Side-chain choices in a nanobody against a Streptosporangium PqqD family protein

The chemical problem at this site is to cover an exposed strand edge and the helices beside it with one binding surface. Backbone groups, oily side chains and charged ones sit close together, and any polar group that gives up water needs a new partner. The target is a PqqD family protein from Streptosporangium, possibly just one domain of it, and the binder is a 114-residue nanobody. All structures and binding effects described here come from computation, not measurement.

Target: MDHESAEAVPVPRLDVRVRNVGGTLTVAWGESVFELSETAGFLWKRVDGRRSLRELAGLLAGEYAVDPETALRDTLETMTALADGGLVRLR

Starting nanobody: QVQLVESGGGLVQAEGSLRLSCLVSGDLFSKATLGWYRQAPGKQREFVARISPYAPPEYADSVRGRFTISKDNSKKTLYLQMGSLQPEDTAVYYCRLLKAFIYWGQGTQVTVSS

Co-folded model of the target and the binder:
Amino acid sequence: MDHESAEAVPVPRLDVRVRNVGGTLTVAWGESVFELSETAGFLWKRVDGRRSLRELAGLLAGEYAVDPETALRDTLETMTALADGGLVRLR
Amino acid sequence: QVQLVESGGGLVQAEGSLRLSCLVSGDLFSKATLGWYRQAPGKQREFVARISPYAPPEYADSVRGRFTISKDNSKKTLYLQMGSLQPEDTAVYYCRLLKAFIYWGQGTQVTVSS
Repeated sequence: MDHESAEAVPVPRLDVRVRNVGGTLTVAWGESVFELSETAGFLWKRVDGRRSLRELAGLLAGEYAVDPETALRDTLETMTALADGGLVRLR
Repeated sequence: QVQLVESGGGLVQAEGSLRLSCLVSGDLFSKATLGWYRQAPGKQREFVARISPYAPPEYADSVRGRFTISKDNSKKTLYLQMGSLQPEDTAVYYCRLLKAFIYWGQGTQVTVSS
């Protein structure tokens, strides 16, 4: 359920390397390299192992002036992508 | 994961036309912002056109009126119809998918002879 996923708390991986190249965040883990979108970079910087996906979505909605449902959906999709890429784990 | 494969490039005479295609694997096609970028020798990669789920297509000033971006969700294919081609349009053209991550194709060469 979307609500159950929204209460998950992303925790950053310790072995992730972050570079800012021309204003775009590039995140590396092992031999994998990921170029983050602007909104993914915004969320990435705010993953602290304490904020839930719902809380992160609230920050996204405030920063980009989008409705809460859209912000939550985008946050869930982004965190799922980051987790699939091994950049965070969801607790 | 997501892969983008461009095709349709080639050699064309000035004032000619080409249609580029970009086949996208994965589930993100209908929900992502999709675009075309190009890079001429010795220049930085530049924006050409994009299409998003939420807004009308956007074009660089240099191609407005000559190029048309479109997509076919059932085929997961992004298109760039290029008309009135000029030598300065010569470049490698890249397909781009934007969601959480930015994904690039490997590019297709377009060469416009005078």

Numbering runs sequentially along each chain, with no antibody scheme. At the start, the nanobody's CDR3 loop lies along target residues E35 to S37, with A100 and I102 pairing backbone to backbone with S37 and E35. Binder L98 rests on S37, K99 forms a salt bridge with target E77, F101 sits among hydrophobic side chains, and framework W104 hydrogen-bonds to E35.

Replacements are always in the nanobody. Each variant is made from, and compared with, the parent, meaning the best design so far.

1. F101V is predicted to bind more weakly. In the parent, the phenyl ring lies against target F34, L36, A81, L82 and L87, bridging strand and helix. Valine is also hydrophobic but probably too short to span this patch, and the variant has no reliable pose.

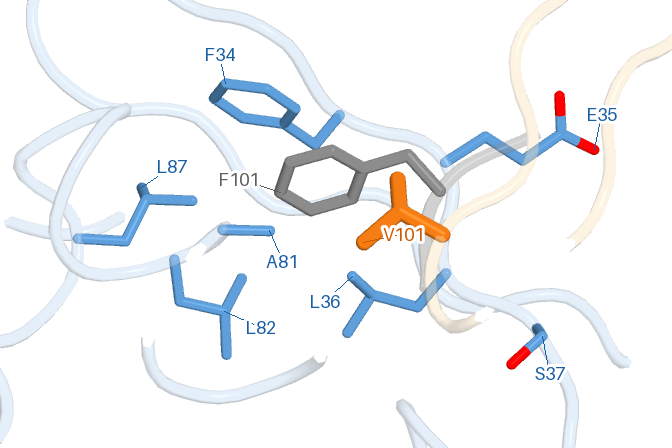
F101V near target F34, L36, A81 and L82, with the old side chain gray, the new one orange and target residues blue. Each close-up shows one of several predicted models, with close polar atoms joined by dashes; only those that persist from model to model count as bonds in the text.

2. F101L+I102L is computed to be unfavorable. Besides removing the ring, it shifts the branch point of the side chain that covers target E35, L36 and S37. The model cannot place this variant with confidence, and the two effects cannot be separated.

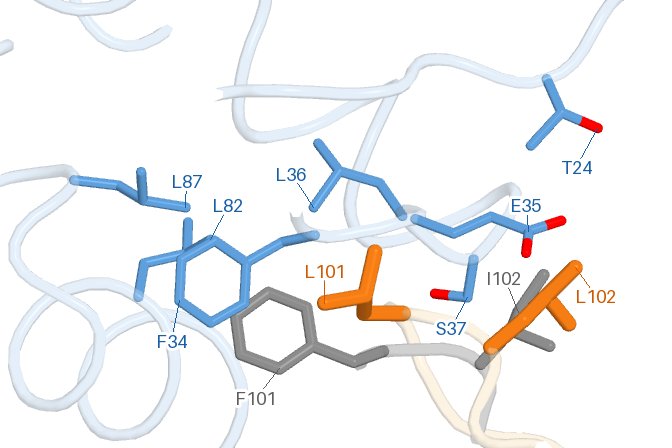
F101L+I102L laid onto the parent's pose, near target F34, E35, L36 and S37.

3. F101N is less likely to bind, by the model, and its position on the target is uncertain. Asparagine offers a small polar amide to the nonpolar patch that held the ring, so it would presumably lose packing and be costly to bury. The starting design remains the parent.

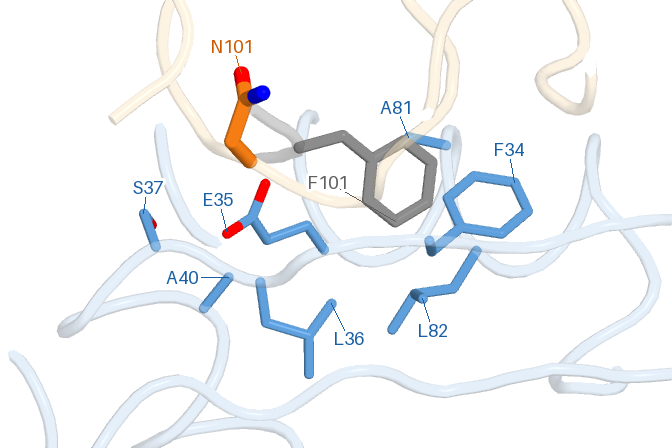
F101N with target F34, L36, A81 and L82.

4. A100S is predicted to bind much more tightly. Alanine simply rests against target T78, whereas serine hydrogen-bonds to it and keeps the backbone bonds to S37. Nearby, binder F101 gains contact with T78 and loses L87. A small hydroxyl finding a partner on the helix is a plausible source of the gain, and this variant becomes the parent.

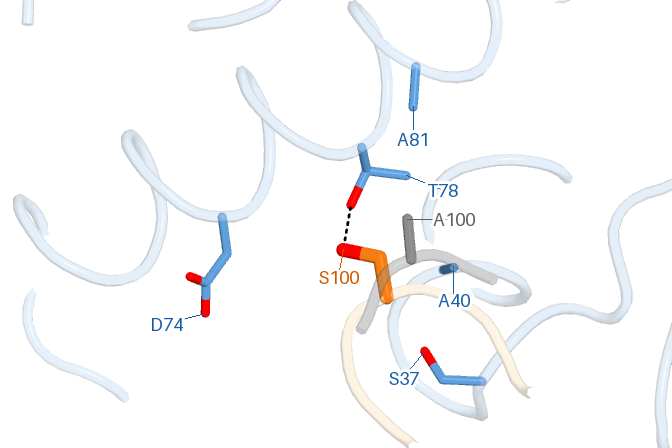
A100S with target S37, A40 and T78.

5. K99Y is predicted to destabilize the complex severely. Lysine's salt bridge to target E77 is unavailable to a neutral tyrosine, and no trustworthy pose emerges. The charge pair may matter in this version of the loop, or the ring may fit poorly here.

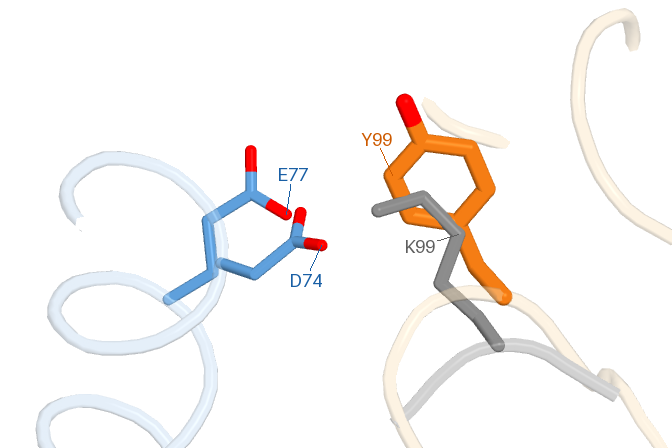
K99Y beside target D74 and E77.

6. L98F is computed to be strongly unfavorable. Leucine touches only target S37, a small polar residue with little surface to offer a ring. Phenylalanine may crowd that spot or disturb the loop, but without a dependable pose the cause stays open.

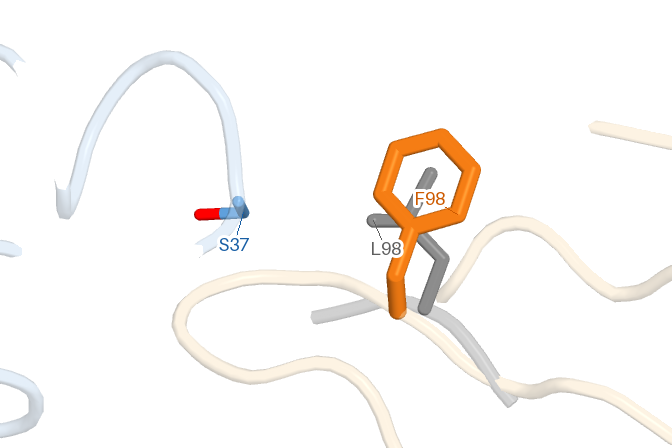
L98F next to target S37.

7. With K99T+I102Y, the nanobody is far less likely to bind, by the model. Threonine cannot make the salt bridge to target E77, and tyrosine puts a large ring where isoleucine lay along the strand. No convincing arrangement is found, and either replacement could be responsible.

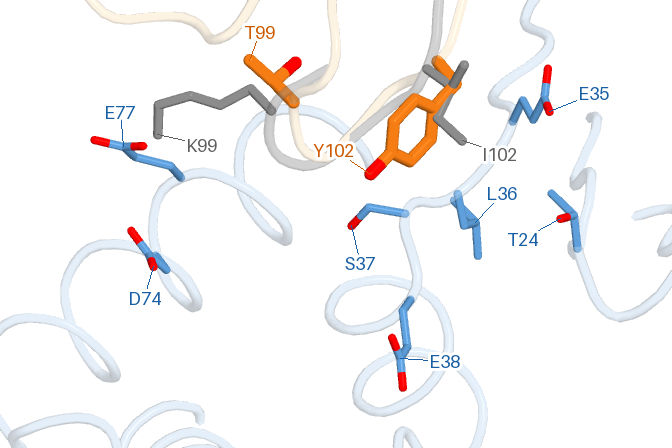
K99T+I102Y laid onto the parent's pose, near target E35, L36, S37 and E77.

8. L98K is predicted to stabilize the complex. Lysine leans on target S37 just as leucine did, while binder F101 loses its contact with T78, so the contacts do not explain the gain. A flexible, charged side chain may simply suit this acidic neighborhood. The parent now carries K98 and S100.

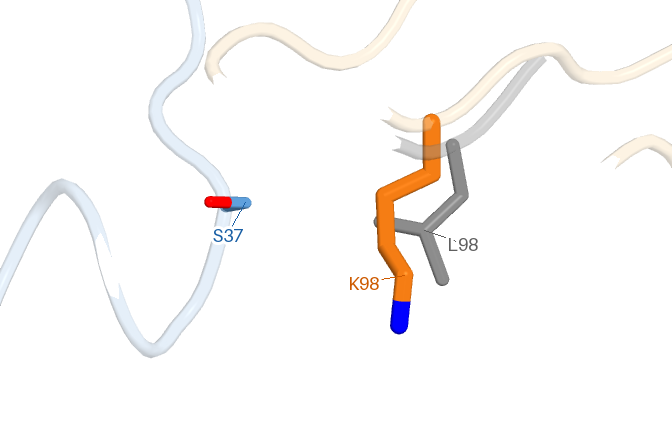
L98K next to target S37.

9. K99Y+S100M is predicted to bind far more tightly. Tyrosine gives up the salt bridge to target E77 but lies against D74 and hydrogen-bonds to it. Methionine trades serine's bond to T78 for packing on T39, A40 and D74. Both positions keep their backbone bonds to S37, and binder F101 regains T78.

The same K99Y was strongly unfavorable in variant 5, beside L98 and S100, so its effect evidently depends on its neighbors. The gain belongs to the pair in this background, and both are carried into the new parent.

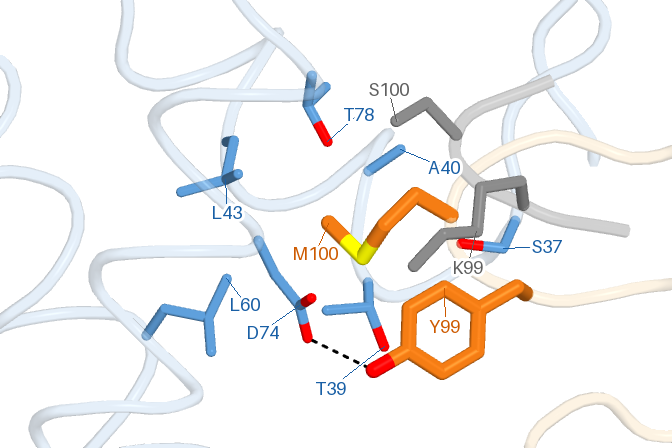
K99Y+S100M with target S37, T39, A40, D74 and T78.

10. Y99L is computed to be unfavorable. The backbone bond to target S37 survives, but leucine neither packs on D74 nor hydrogen-bonds to it. Hydrophobic bulk alone seems a poor substitute for tyrosine next to a carboxylate.

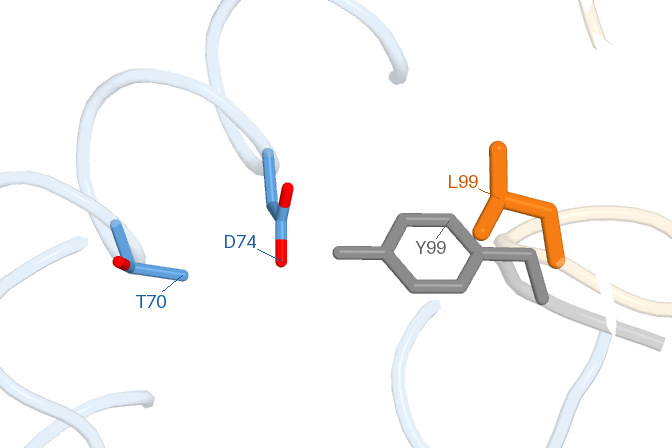
Y99L near target T70 and D74.

11. F101G makes binding much less likely, by the model. It removes the whole side chain that packs on target F34, L36, T78, A81 and L82, and the pose becomes unreliable. An uncovered hydrophobic patch and a floppier loop could both contribute.

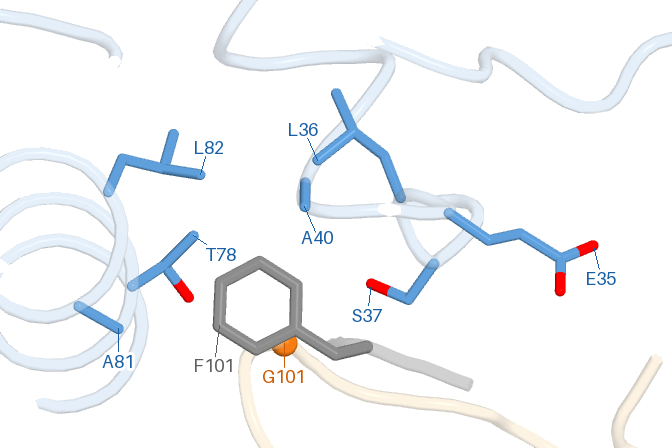
F101G with target L36, T78, A81 and L82.

12. Y99F is predicted to bind more weakly. The ring still rests on target D74 and the backbone still bonds to S37, but the hydrogen bond to D74 is gone. Since only a hydroxyl has been removed, this is good evidence that the bond contributes in this parent.

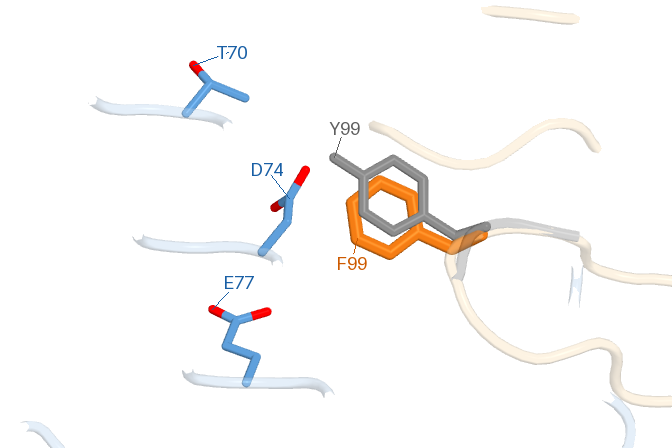
Y99F with target T70, D74 and E77.

13. M100Y is predicted to destabilize the complex greatly. Tyrosine keeps the backbone bonds to target S37, hydrogen-bonds to D74 and E77, and packs against both and T78. However, it abandons T39 and A40. The new bonds apparently do not make up for losing methionine's fit there, perhaps because carboxylates are already well satisfied by water.

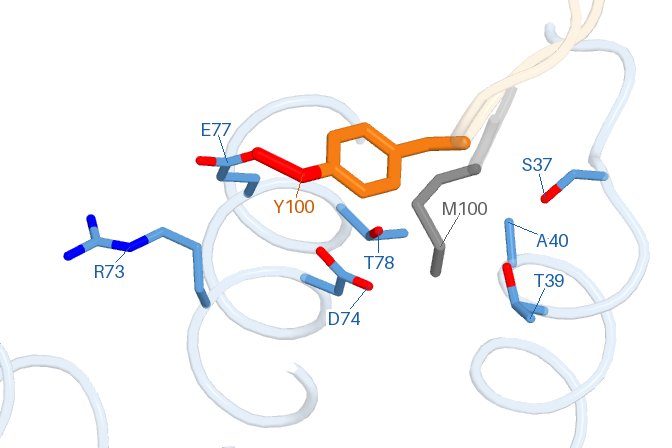
M100Y with target T39, A40, D74, E77 and T78.

14. Y99G is predicted to weaken binding. Glycine only grazes target S37, and both the packing and the hydrogen bond at D74 disappear. The penalty is milder than for glycine at 101, which suggests that Y99 has a supporting role.

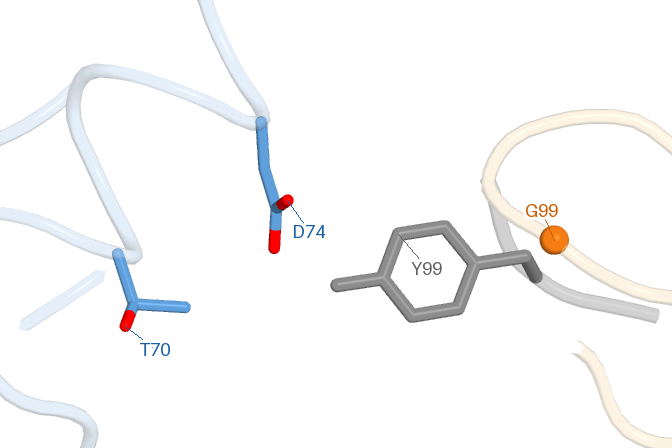
Y99G near target T70 and D74.

15. M100H+F101L is computed to be highly unfavorable. Histidine leaves target T39 and A40 to lie against D74, E77 and T78, hydrogen-bonding to the last two. Leucine retains only F34 and A81 from the ring's patch. Binder Y99 also shifts, giving up S37 and D74 for a hydrogen bond to E77. No single change can be blamed, though polar bonds again appear to be poor compensation for lost packing.

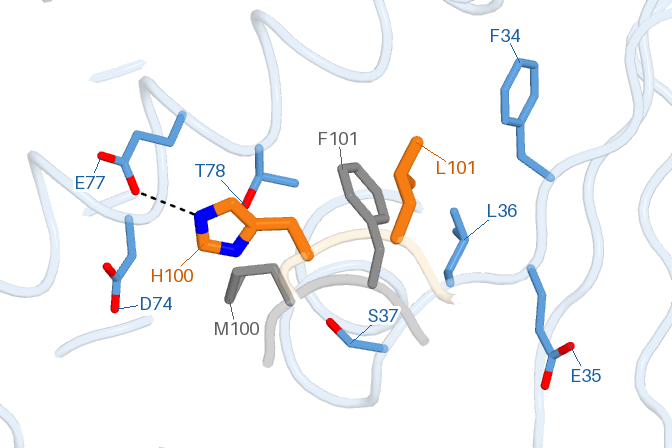
M100H+F101L with target F34, L36, D74, E77 and T78.

16. K31W+I102L is much less likely to bind, by the model. Binder K31, in CDR1, sits near the like charge of target R73, so replacing it could in principle relieve repulsion. But tryptophan is bulky, and leucine changes the shape lying over E35 to S37. With no credible pose, neither effect can be judged separately.

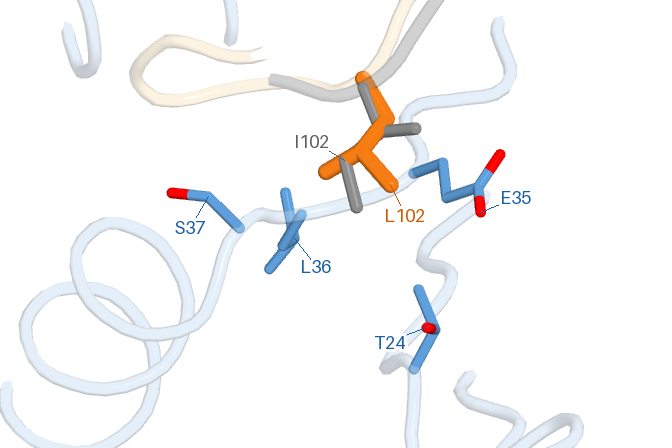
The I102L replacement with target T24, E35, L36 and S37.

17. Y99R+F101G is predicted to bind far more weakly, and the model settles on no clear pose. Arginine could in principle pair with target D74, but the hydrophobic patch loses its ring. F101G alone was already very unfavorable, so this says little about arginine.

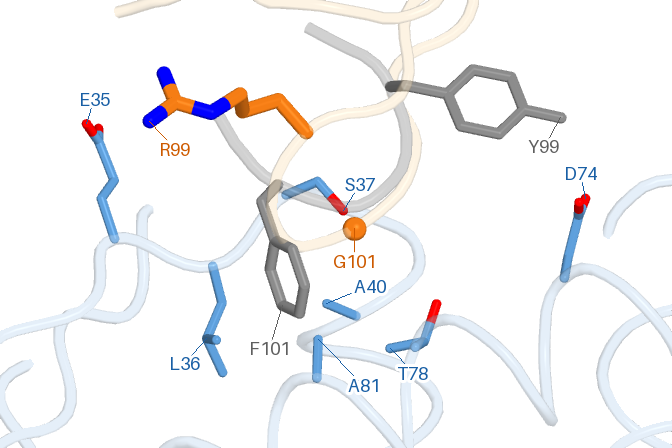
Y99R+F101G with target L36, D74, T78 and A81.

18. F101W is predicted to destabilize the complex sharply, leaving the pose in doubt. Tryptophan is aromatic too, but its larger indole may not fit the space bounded by target F34, L36, T78, A81 and L82. Ring size seems to matter as well as ring character.

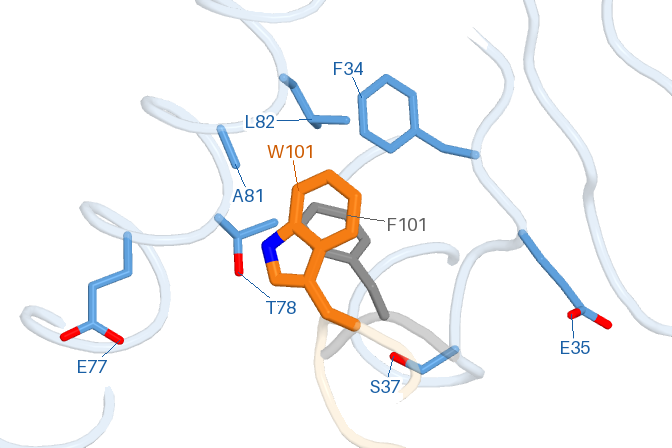
F101W with target F34, T78, A81 and L82.

19. F101V, now in the current parent, is computed to be strongly unfavorable. Valine touches only target F34, losing L36, T78, A81 and L82. This supports the reading of variant 1 that the side chain is too short to bridge strand and helix.

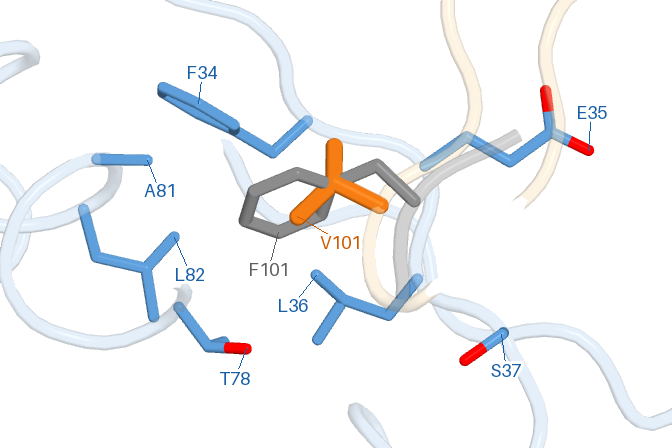
F101V with target F34, L36, T78, A81 and L82.

The best design overall is variant 9, which differs from the start by L98K+K99Y+A100M. It is predicted to bind much more tightly than the starting nanobody, and its interface is modelled with confidence.

Final nanobody: QVQLVESGGGLVQAEGSLRLSCLVSGDLFSKATLGWYRQAPGKQREFVARISPYAPPEYADSVRGRFTISKDNSKKTLYLQMGSLQPEDTAVYYCRLKYMFIYWGQGTQVTVSS

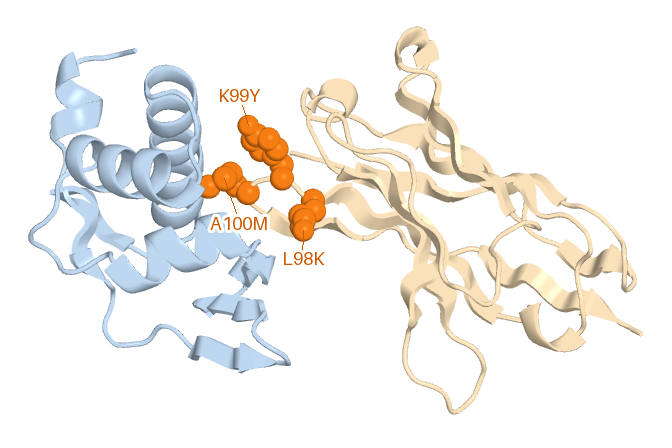
The whole final complex, with the target pale blue, the nanobody pale orange and the side chains that differ from the start as orange spheres.

For this target, the predictions favor a CDR3 that pairs its backbone with target E35 and S37 and places phenylalanine at binder position 101, against F34, L36, T78, A81 and L82. Every smaller, larger or more polar replacement tried there is computed to be unfavorable.

At binder 100 they favor methionine reaching target T39 and A40, combined with a tyrosine at 99 whose hydroxyl bonds to D74. Serine at 100 improves on alanine, and tyrosine at 99 pays off only in the background with K98 and M100. Lysine is preferred to leucine at 98, for reasons the contacts leave unclear. I102 on the strand and W104 bonding to E35 are sensible to keep, although I102 was only replaced in combination and W104 never was. Whether relieving the like-charge approach of binder K31 to target R73 would help remains open.

The predictions argue against phenylalanine at 98, rings at 100, and giving up well-fitted packing for extra hydrogen bonds to the acidic helix.